Q: What is the starting design, and how does it sit on bacterial small ribosomal subunit protein bS16?

Target: MSVKLRLTRMGNKKRSFFRIVATNTASRRDGRPLEFLGYYNPQVSPADIKIDTDKVQKWMDLGAEMSDTVRSLMKQYAKKADA

Starting nanobody: QVQLQQSGGGLVQAGGSLRLSCAASGRISSGYVMGWFRQAPGKEREFVGGIIWIIDYETYADSVRGRFTISRDDAKATVYLQMNSLKPEDTAVYYCATDPRYSRNIPRAEYDIWGQGTQVTVSS

Folding the sequences together gives this model.
């Protein structure tokens, strides 16, 4: 089983809200995540990012691939902690 | 168990450069935060810089920002501290450390595993 950590868009086209999920790459189905990892709300300033880093670590230890978008959000999340 | 093996260091003149290495010699499945610290004689240990391994995110103490750079070699599970424009004030024993848990607060992570330390001496 091949797993990817990715964003999925939620809400309507006017107000995007994103879930961060672990998903099975073999299924190619959207909307059937293996696990919810957090969310990203770009509609507020500063953007609201919540990430369950224990769950991220668990999936990465199991060999999951992290999308570039999730990696970027993880960096933003870390940078906010530094501030 | 993860063990950290440090190498590099030594004596260098002010304005010179050194590169320190910190290699994990065990399974690194959970060593996601690595930090560099230093301790000069008679002073408290201080944070120098660190990296969240799996996202390649780096941060530095203000005293070294712009002079020190962290880099990595994923195949060797190794991080490096490139120290440029060295000053006598940089003289210290340098330590690498890792937090097996993911922490986004790199300077204040719970570092459980420490390297043995390596001496860096900068002469004027």
């Amino acid at each position: 089983m091949s797993v990817k950590l990715r964003l999925t868009r939620m809400g309507n086209k006017k107000r995007s809200f994103f879930r961060i999920v672990a998903t099975n790459t073999a299924s190619r189905r959207d909307g059937r995540p293996l696990e919810f990892l957090g969310y990203y709300n770009p509609q507020v300033s500063p953007a609201d990012i919540k990430i369950d880093t224990d769950k991220v670590q668990k999936w990465m230890d199991l060999g999951a691939e992290m999308s570039d978008t999730v990696r970027s959000l993880m960096k933003q999340y870390a940078k906010k902690a530094d501030a | 168990q993860v063990q950290l093996q440090q190498s590099g260091g030594g004596l260098v003149q002010a304005g010179g450069s050194l590169r320190l290495s910190c290699a994990a010699s065990g399974r690194i499945s959970s060593g996601y935060v690595m930090g560099w610290f230093r301790q000069a004689p008679g002073k408290e240990r201080e944070f120098v810089g660190g990296i969240i391994w799996i996202i390649d995110y780096e941060t530095y103490a203000d005293s070294v920002r712009g002079r020190f750079t962290i880099s990595r070699d994923d195949a060797k599970a190794t991080v490096y501290l490139q120290m440029n424009s060295l000053k006598p004030e940089d003289t210290a024993v340098y330590y690498c450390a890792t937090d097996p848990r993911y922490s986004r607060n790199i300077p204040r992570a719970e570092y459980d595993i420490w390297g043995q330390g390596t001496q860096v001496t900068v002469s004027s």

A: All structures and binding effects here are computed rather than measured. Numbering is sequential along each chain, not an antibody scheme.

In the binder's CDR2, Ile55 lies against target Met66, Arg71, Met74 and Lys75, while Tyr57 and Thr59 hydrogen-bond to target Asp82. In CDR3, the backbones of Pro100 and Tyr102 bond to target Gln57, and Arg104 rests along the target helix bearing Tyr77.

Q: What does Ser29→Asn + Tyr57→Gln + Ile106→Thr do to the binder?

A: It ranks far lower than the start, with no reliable pose. Tyr57 had covered target Lys75, Ala78, Lys79 and Asp82, whereas the other two only grazed the target, so losing its ring is the likeliest cause.

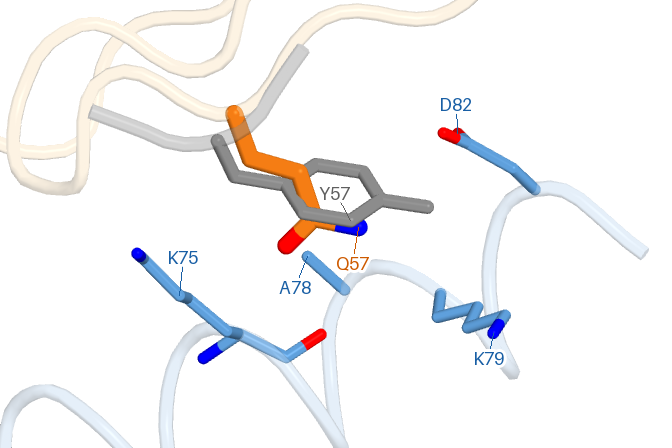
Tyr57→Gln, with the old side chain gray, the new one orange, and target Lys75, Ala78, Lys79 and Asp82 blue. Only one of the repeated predictions is pictured each time, with dashes for its possible hydrogen bonds; a bond that most other predictions lack is treated as absent in the text.

Q: And Asp56→Asn + Tyr57→Ile + Tyr102→Phe?

A: This mutant is predicted to impair binding and cannot be placed confidently. Isoleucine lacks Tyr57's flat ring and hydrogen-bonding hydroxyl, which may matter, though the three changes cannot be separated.

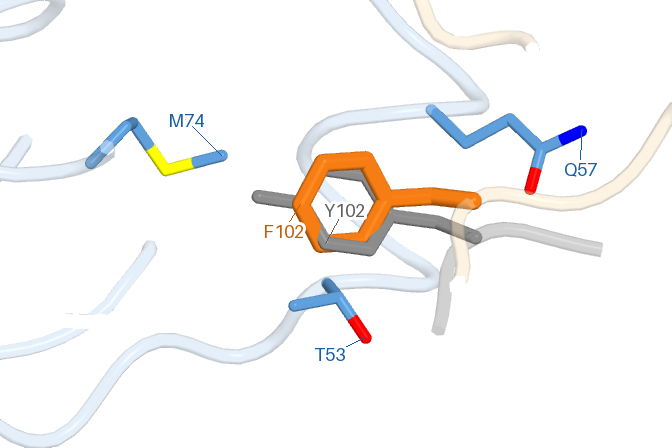
Tyr102→Phe beside target Thr53, Gln57 and Met74.

Q: What about Tyr32→Trp in CDR1?

A: It ranks about level, so the start stays the current lead. Tyrosine has no steady contact here, and the larger ring only brushes target Gln57.

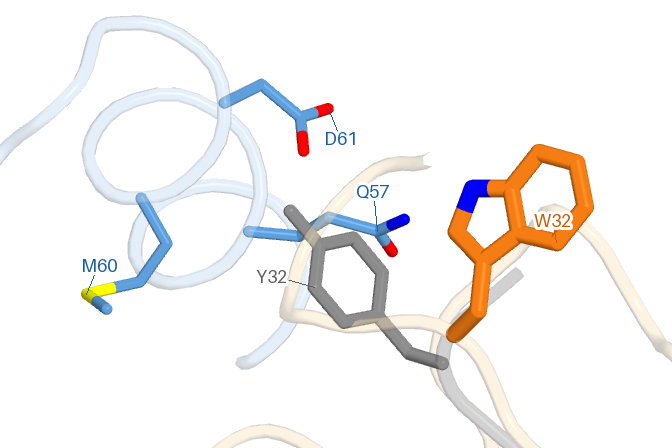
Tyr32→Trp with target Gln57, Met60 and Asp61.

Q: How does Gly31→Leu + Asp99→Val + Tyr102→Phe fare?

A: It ranks higher and becomes the current lead. Positions 31 and 99 have no steady target contact before or after. Phe102, like tyrosine, meets target Thr53 and Met74 and keeps the backbone bond to Gln57, so the contacts leave the gain unexplained.

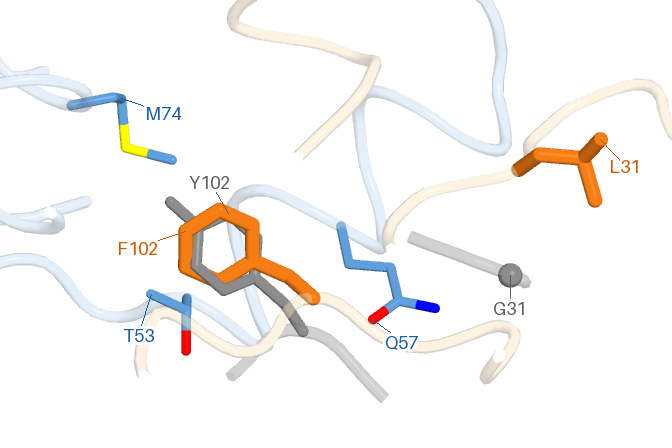
Tyr102→Phe and Gly31→Leu with target Thr53, Gln57 and Met74.

Q: What happens with Phe102→Ile?

A: Predicted binding is about unchanged, and phenylalanine stays. Isoleucine keeps the backbone bond and the contact with target Thr53, trading packing against Met74 for Gln57. A nonpolar side chain without a ring seems adequate here.

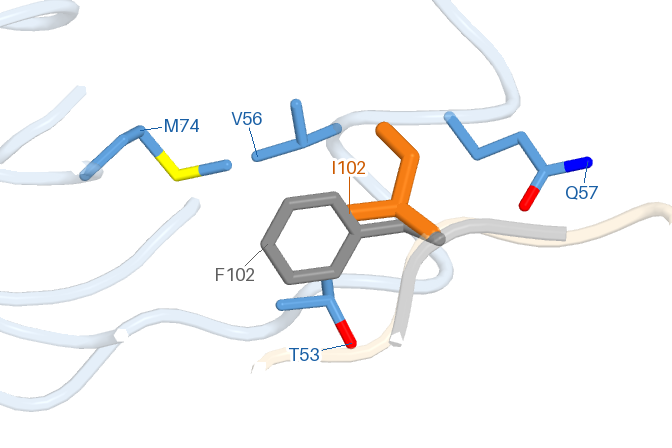
Phe102→Ile near target Thr53, Val56, Gln57 and Met74.

Q: And Ile55→Ser in CDR2?

A: The change is predicted to impair binding, and no dependable pose emerges. Small, polar serine probably cannot replace isoleucine against target Met66, Met74 and the hydrocarbon stems of Arg71 and Lys75.

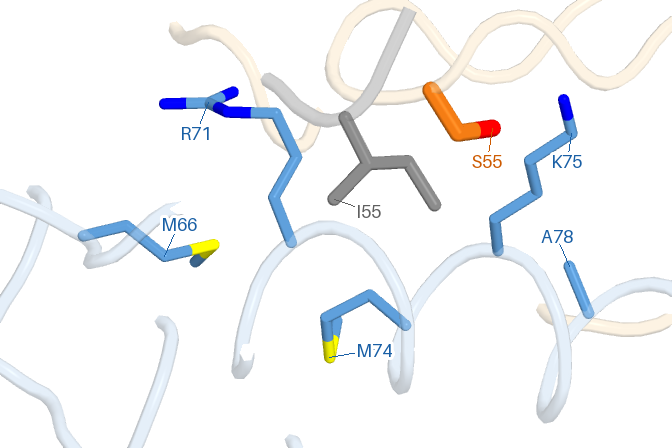
Ile55→Ser with target Met66, Arg71, Met74 and Lys75.

Q: What does Arg104→Phe in CDR3 do?

A: It is predicted to improve binding greatly and joins the current lead. Arginine lay against target Tyr77 and Ala81 and bonded to Tyr77's backbone. Phenylalanine gives up that bond but contacts target Ile51, Thr53, Met74, Tyr77 and Ala78, a largely nonpolar patch that plausibly suits a ring better than a charge.

Elsewhere, binder Tyr32 gains a bond to target Asp61's backbone and binder Phe102 adds packing against target Val56 and Gln57, while binder Tyr57 leaves target Lys75.

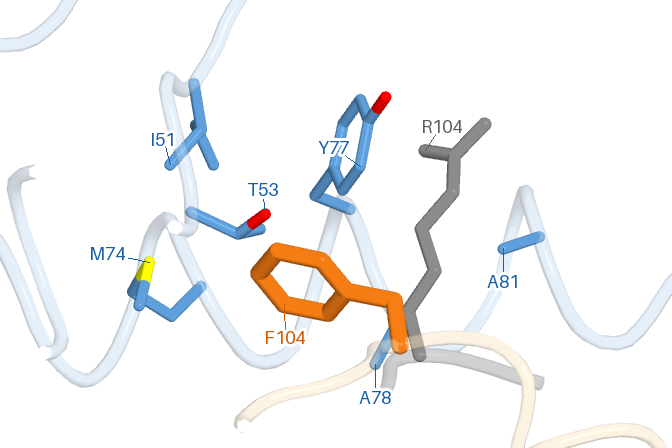
Arg104→Phe among target Ile51, Thr53, Met74, Tyr77, Ala78 and Ala81.

Q: How about Tyr32→Asn + Thr59→Ile + Phe104→Val?

A: That mutant ranks far lower. Asn32 loses tyrosine's contacts with target Gln57, Met60 and Asp61, and Ile59 loses the hydrogen bond to target Asp82. Val104 meets only target Tyr77 and Ala81, apparently too short to reach Ile51 and Met74. Any of these losses could contribute.

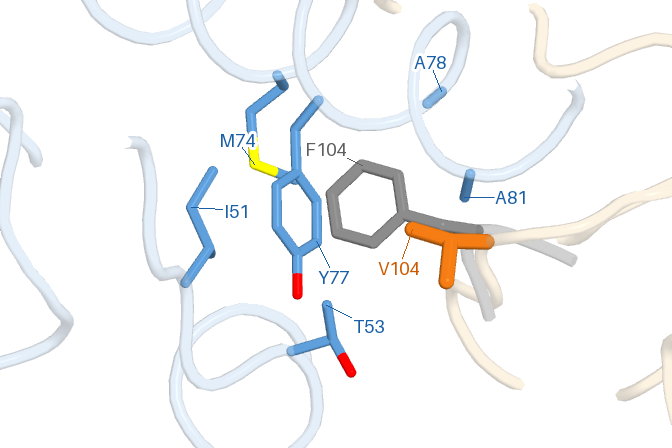
Phe104→Val with target Ile51, Met74, Tyr77 and Ala81.

Q: And Ser29→Asn + Tyr32→Phe + Ile52→Tyr?

A: Together they are predicted to impair binding sharply. Phe32 still lies against target Gln57 and Met60 but has no hydroxyl to bond with Asp61. Tyr52 presses more closely on target Ala78, and position 29 remains marginal. The lost bonds or the added bulk at 52 may be responsible.

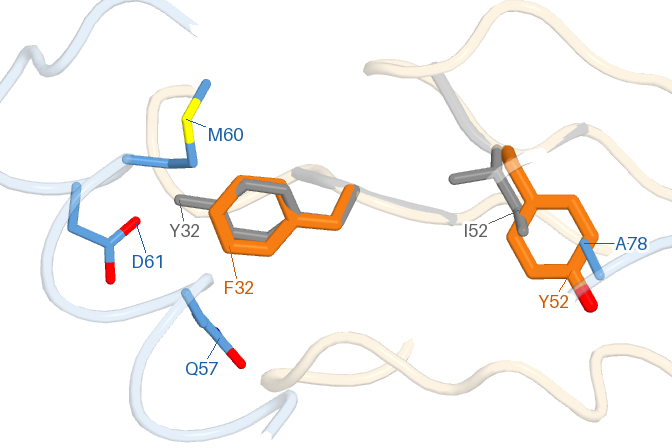
Tyr32→Phe and Ile52→Tyr with target Gln57, Met60, Asp61 and Ala78.

Q: What comes of Ile54→Leu + Phe102→Tyr + Phe104→Arg?

A: It ranks far below the current lead. Leu54 adds contact with target Met66, but Tyr102 loses packing against target Val56 and Gln57, and Arg104 misses target Ile51, Thr53 and Met74. Undoing the earlier gain at 104 probably accounts for part of the drop.

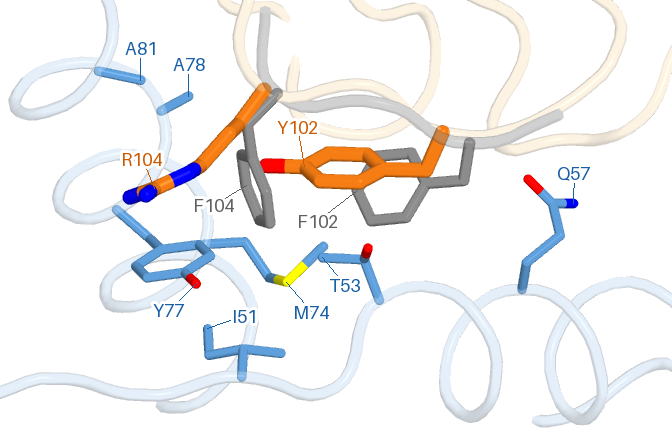
Phe104→Arg and Phe102→Tyr with target Ile51, Thr53, Gln57, Met74 and Tyr77.

Q: What about Ser29→Lys + Tyr57→Arg + Thr59→Ile?

A: The ranking is far lower, despite new salt bridges from Arg57 to target Asp82 and from binder Arg101 to target Asp54. Lys29 only skims target Asp61, Ile59 cannot hydrogen-bond to target Asp82, and binder Ile55, Phe102 and Phe104 each lose a nonpolar contact. Charge pairing seems not to make up for the looser fit.

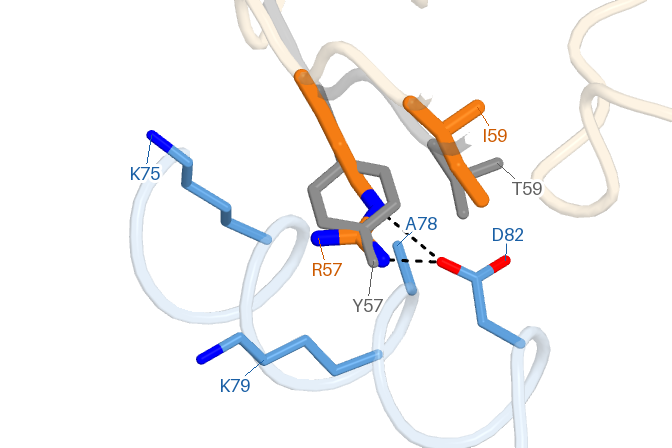
Tyr57→Arg and Thr59→Ile with target Lys75, Ala78, Lys79 and Asp82.

Q: And Ile55→Glu + Thr59→His + Phe102→His?

A: These changes are predicted to impair binding severely, leaving no trustworthy pose. They put polar groups at two sites that touched target Met74 and replace a hydrogen-bond partner of target Asp82, all plausible costs.

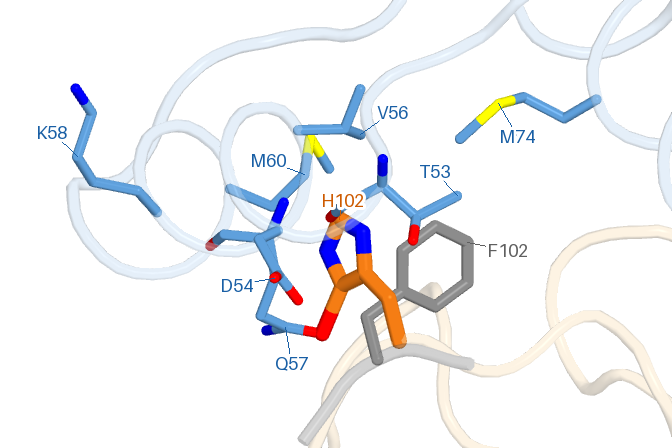
Phe102→His with target Thr53, Val56, Gln57 and Met74.

Q: What does Phe102→Tyr do alone?

A: It ranks far lower. The backbone bond to target Gln57 survives, but packing against target Val56 and Met74 goes, and binder Tyr32 and Ile55 lose contacts too. The only addition is a hydroxyl, which appears to fit these nonpolar surroundings poorly, at least with Phe104 present.

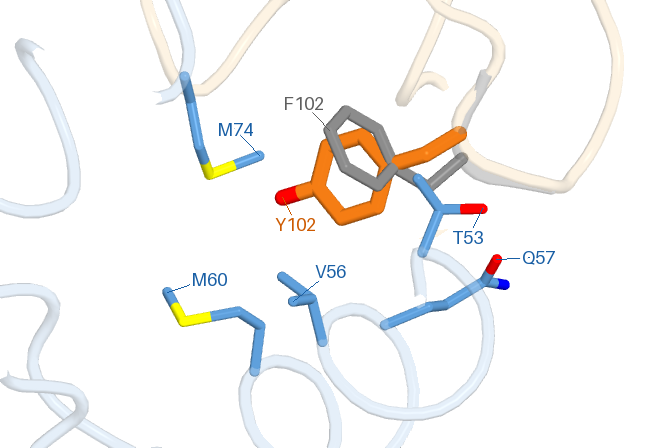
Phe102→Tyr near target Thr53, Val56, Gln57, Met60 and Met74.

Q: How does Ile28→Thr + Pro100→Arg + Asn105→His compare?

A: It is predicted to improve binding, and all three changes enter the current lead. His105 gains contact with target Ala81, Arg100 keeps proline's backbone bond to target Gln57, and position 28 stays off the interface. Binder Arg101 pairs with target Asp54 and binder Tyr32 bonds to target Met60's backbone, though some packing on target Val56 and Gln57 is lost. No single change can take the credit.

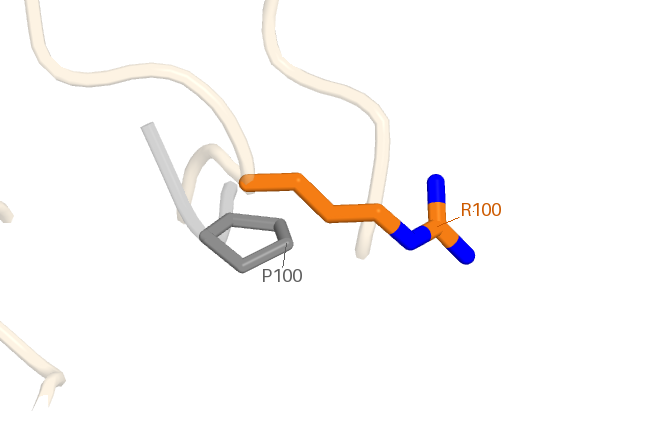
Pro100→Arg, with no target residue close enough to draw.

Q: And Ser30→Glu + Tyr57→Asn + Phe102→Tyr?

A: This mutant ranks far lower, and its placement is uncertain. Ser30 had hydrogen-bonded to target Asp61, which glutamate might repel. Asn57 removes the ring from the target helix, and Tyr102 repeats a change already unfavorable alone.

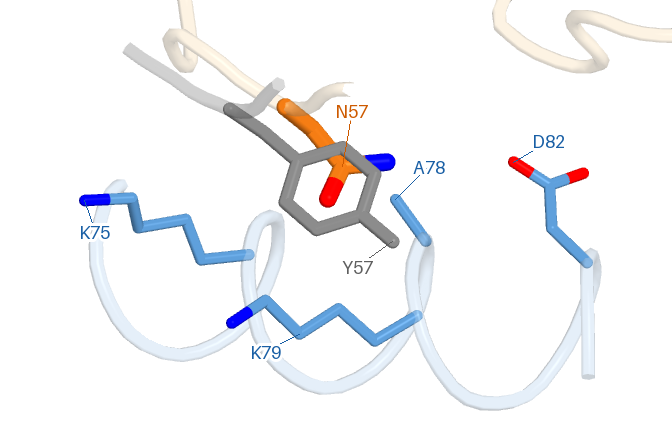
Tyr57→Asn with target Lys75, Ala78, Lys79 and Asp82.

Q: What about Ile55→Thr + Asp56→Gly + Ile106→Gly?

A: The combination is predicted to impair binding greatly, with no settled pose. Threonine offers less nonpolar surface to target Met66 and Met74, echoing serine. Asp56 and Ile106 hardly reached the target, but glycines there could loosen the loops.

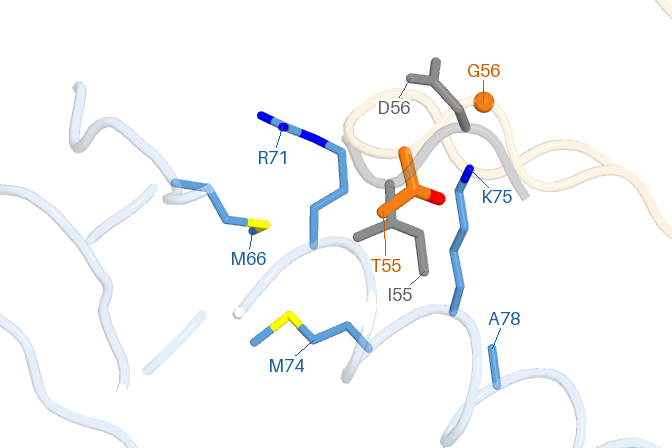
Ile55→Thr and Asp56→Gly laid onto the earlier design's pose, with target Met66, Arg71, Met74 and Lys75.

Q: And Glu110→Lys in CDR3?

A: It ranks about the same and is not kept. Neither residue steadily contacts the target, which probably explains why reversing the charge matters little.

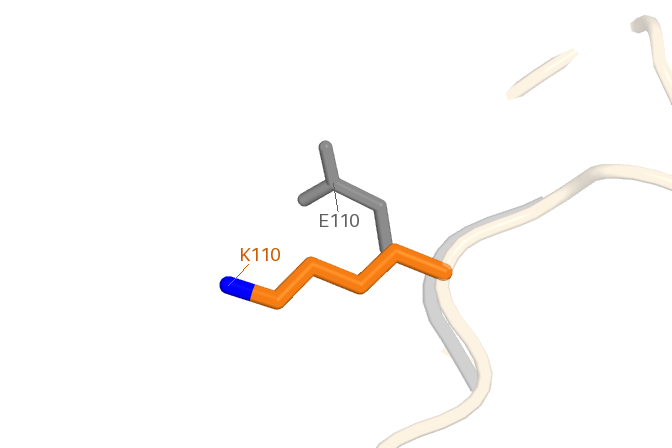
Glu110→Lys, with no target residue near enough to show.

Q: Which design ranks highest overall?

A: The one carrying Ile28→Thr + Gly31→Leu + Asp99→Val + Pro100→Arg + Tyr102→Phe + Arg104→Phe + Asn105→His. It ranks far higher than the start, with a confidently predicted interface.

Final design: QVQLQQSGGGLVQAGGSLRLSCAASGRTSSLYVMGWFRQAPGKEREFVGGIIWIIDYETYADSVRGRFTISRDDAKATVYLQMNSLKPEDTAVYYCATVRRFSFHIPRAEYDIWGQGTQVTVSS

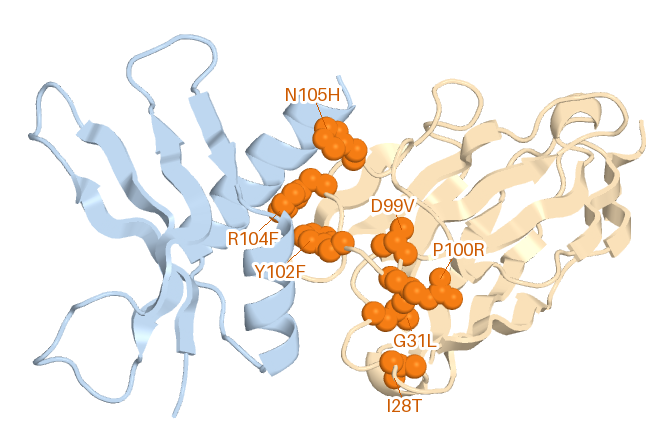
The final complex, with the target pale blue, the binder pale orange and side chains that differ from the start as orange spheres.

Q: What does this target want from a binder?

A: The predictions favor nonpolar side chains around target Met74. The clearest case is binder Phe104, reaching target Ile51 and Tyr77, supported by isoleucine at binder position 55 and phenylalanine at 102, where isoleucine ranks similarly in an earlier lead.

Around that core, they favor keeping binder Tyr57 and Thr59 by target Asp82, and binder Tyr32 bonded to target Asp61, although that evidence comes from combined changes. Binder positions 100 and 102 hold target Gln57 through their backbones.

They disfavor a small polar residue at 55 and tyrosine at 102, along with arginine or, less certainly, valine at 104. Mutants that remove the ring at 57 consistently rank lower, even when a salt bridge takes its place.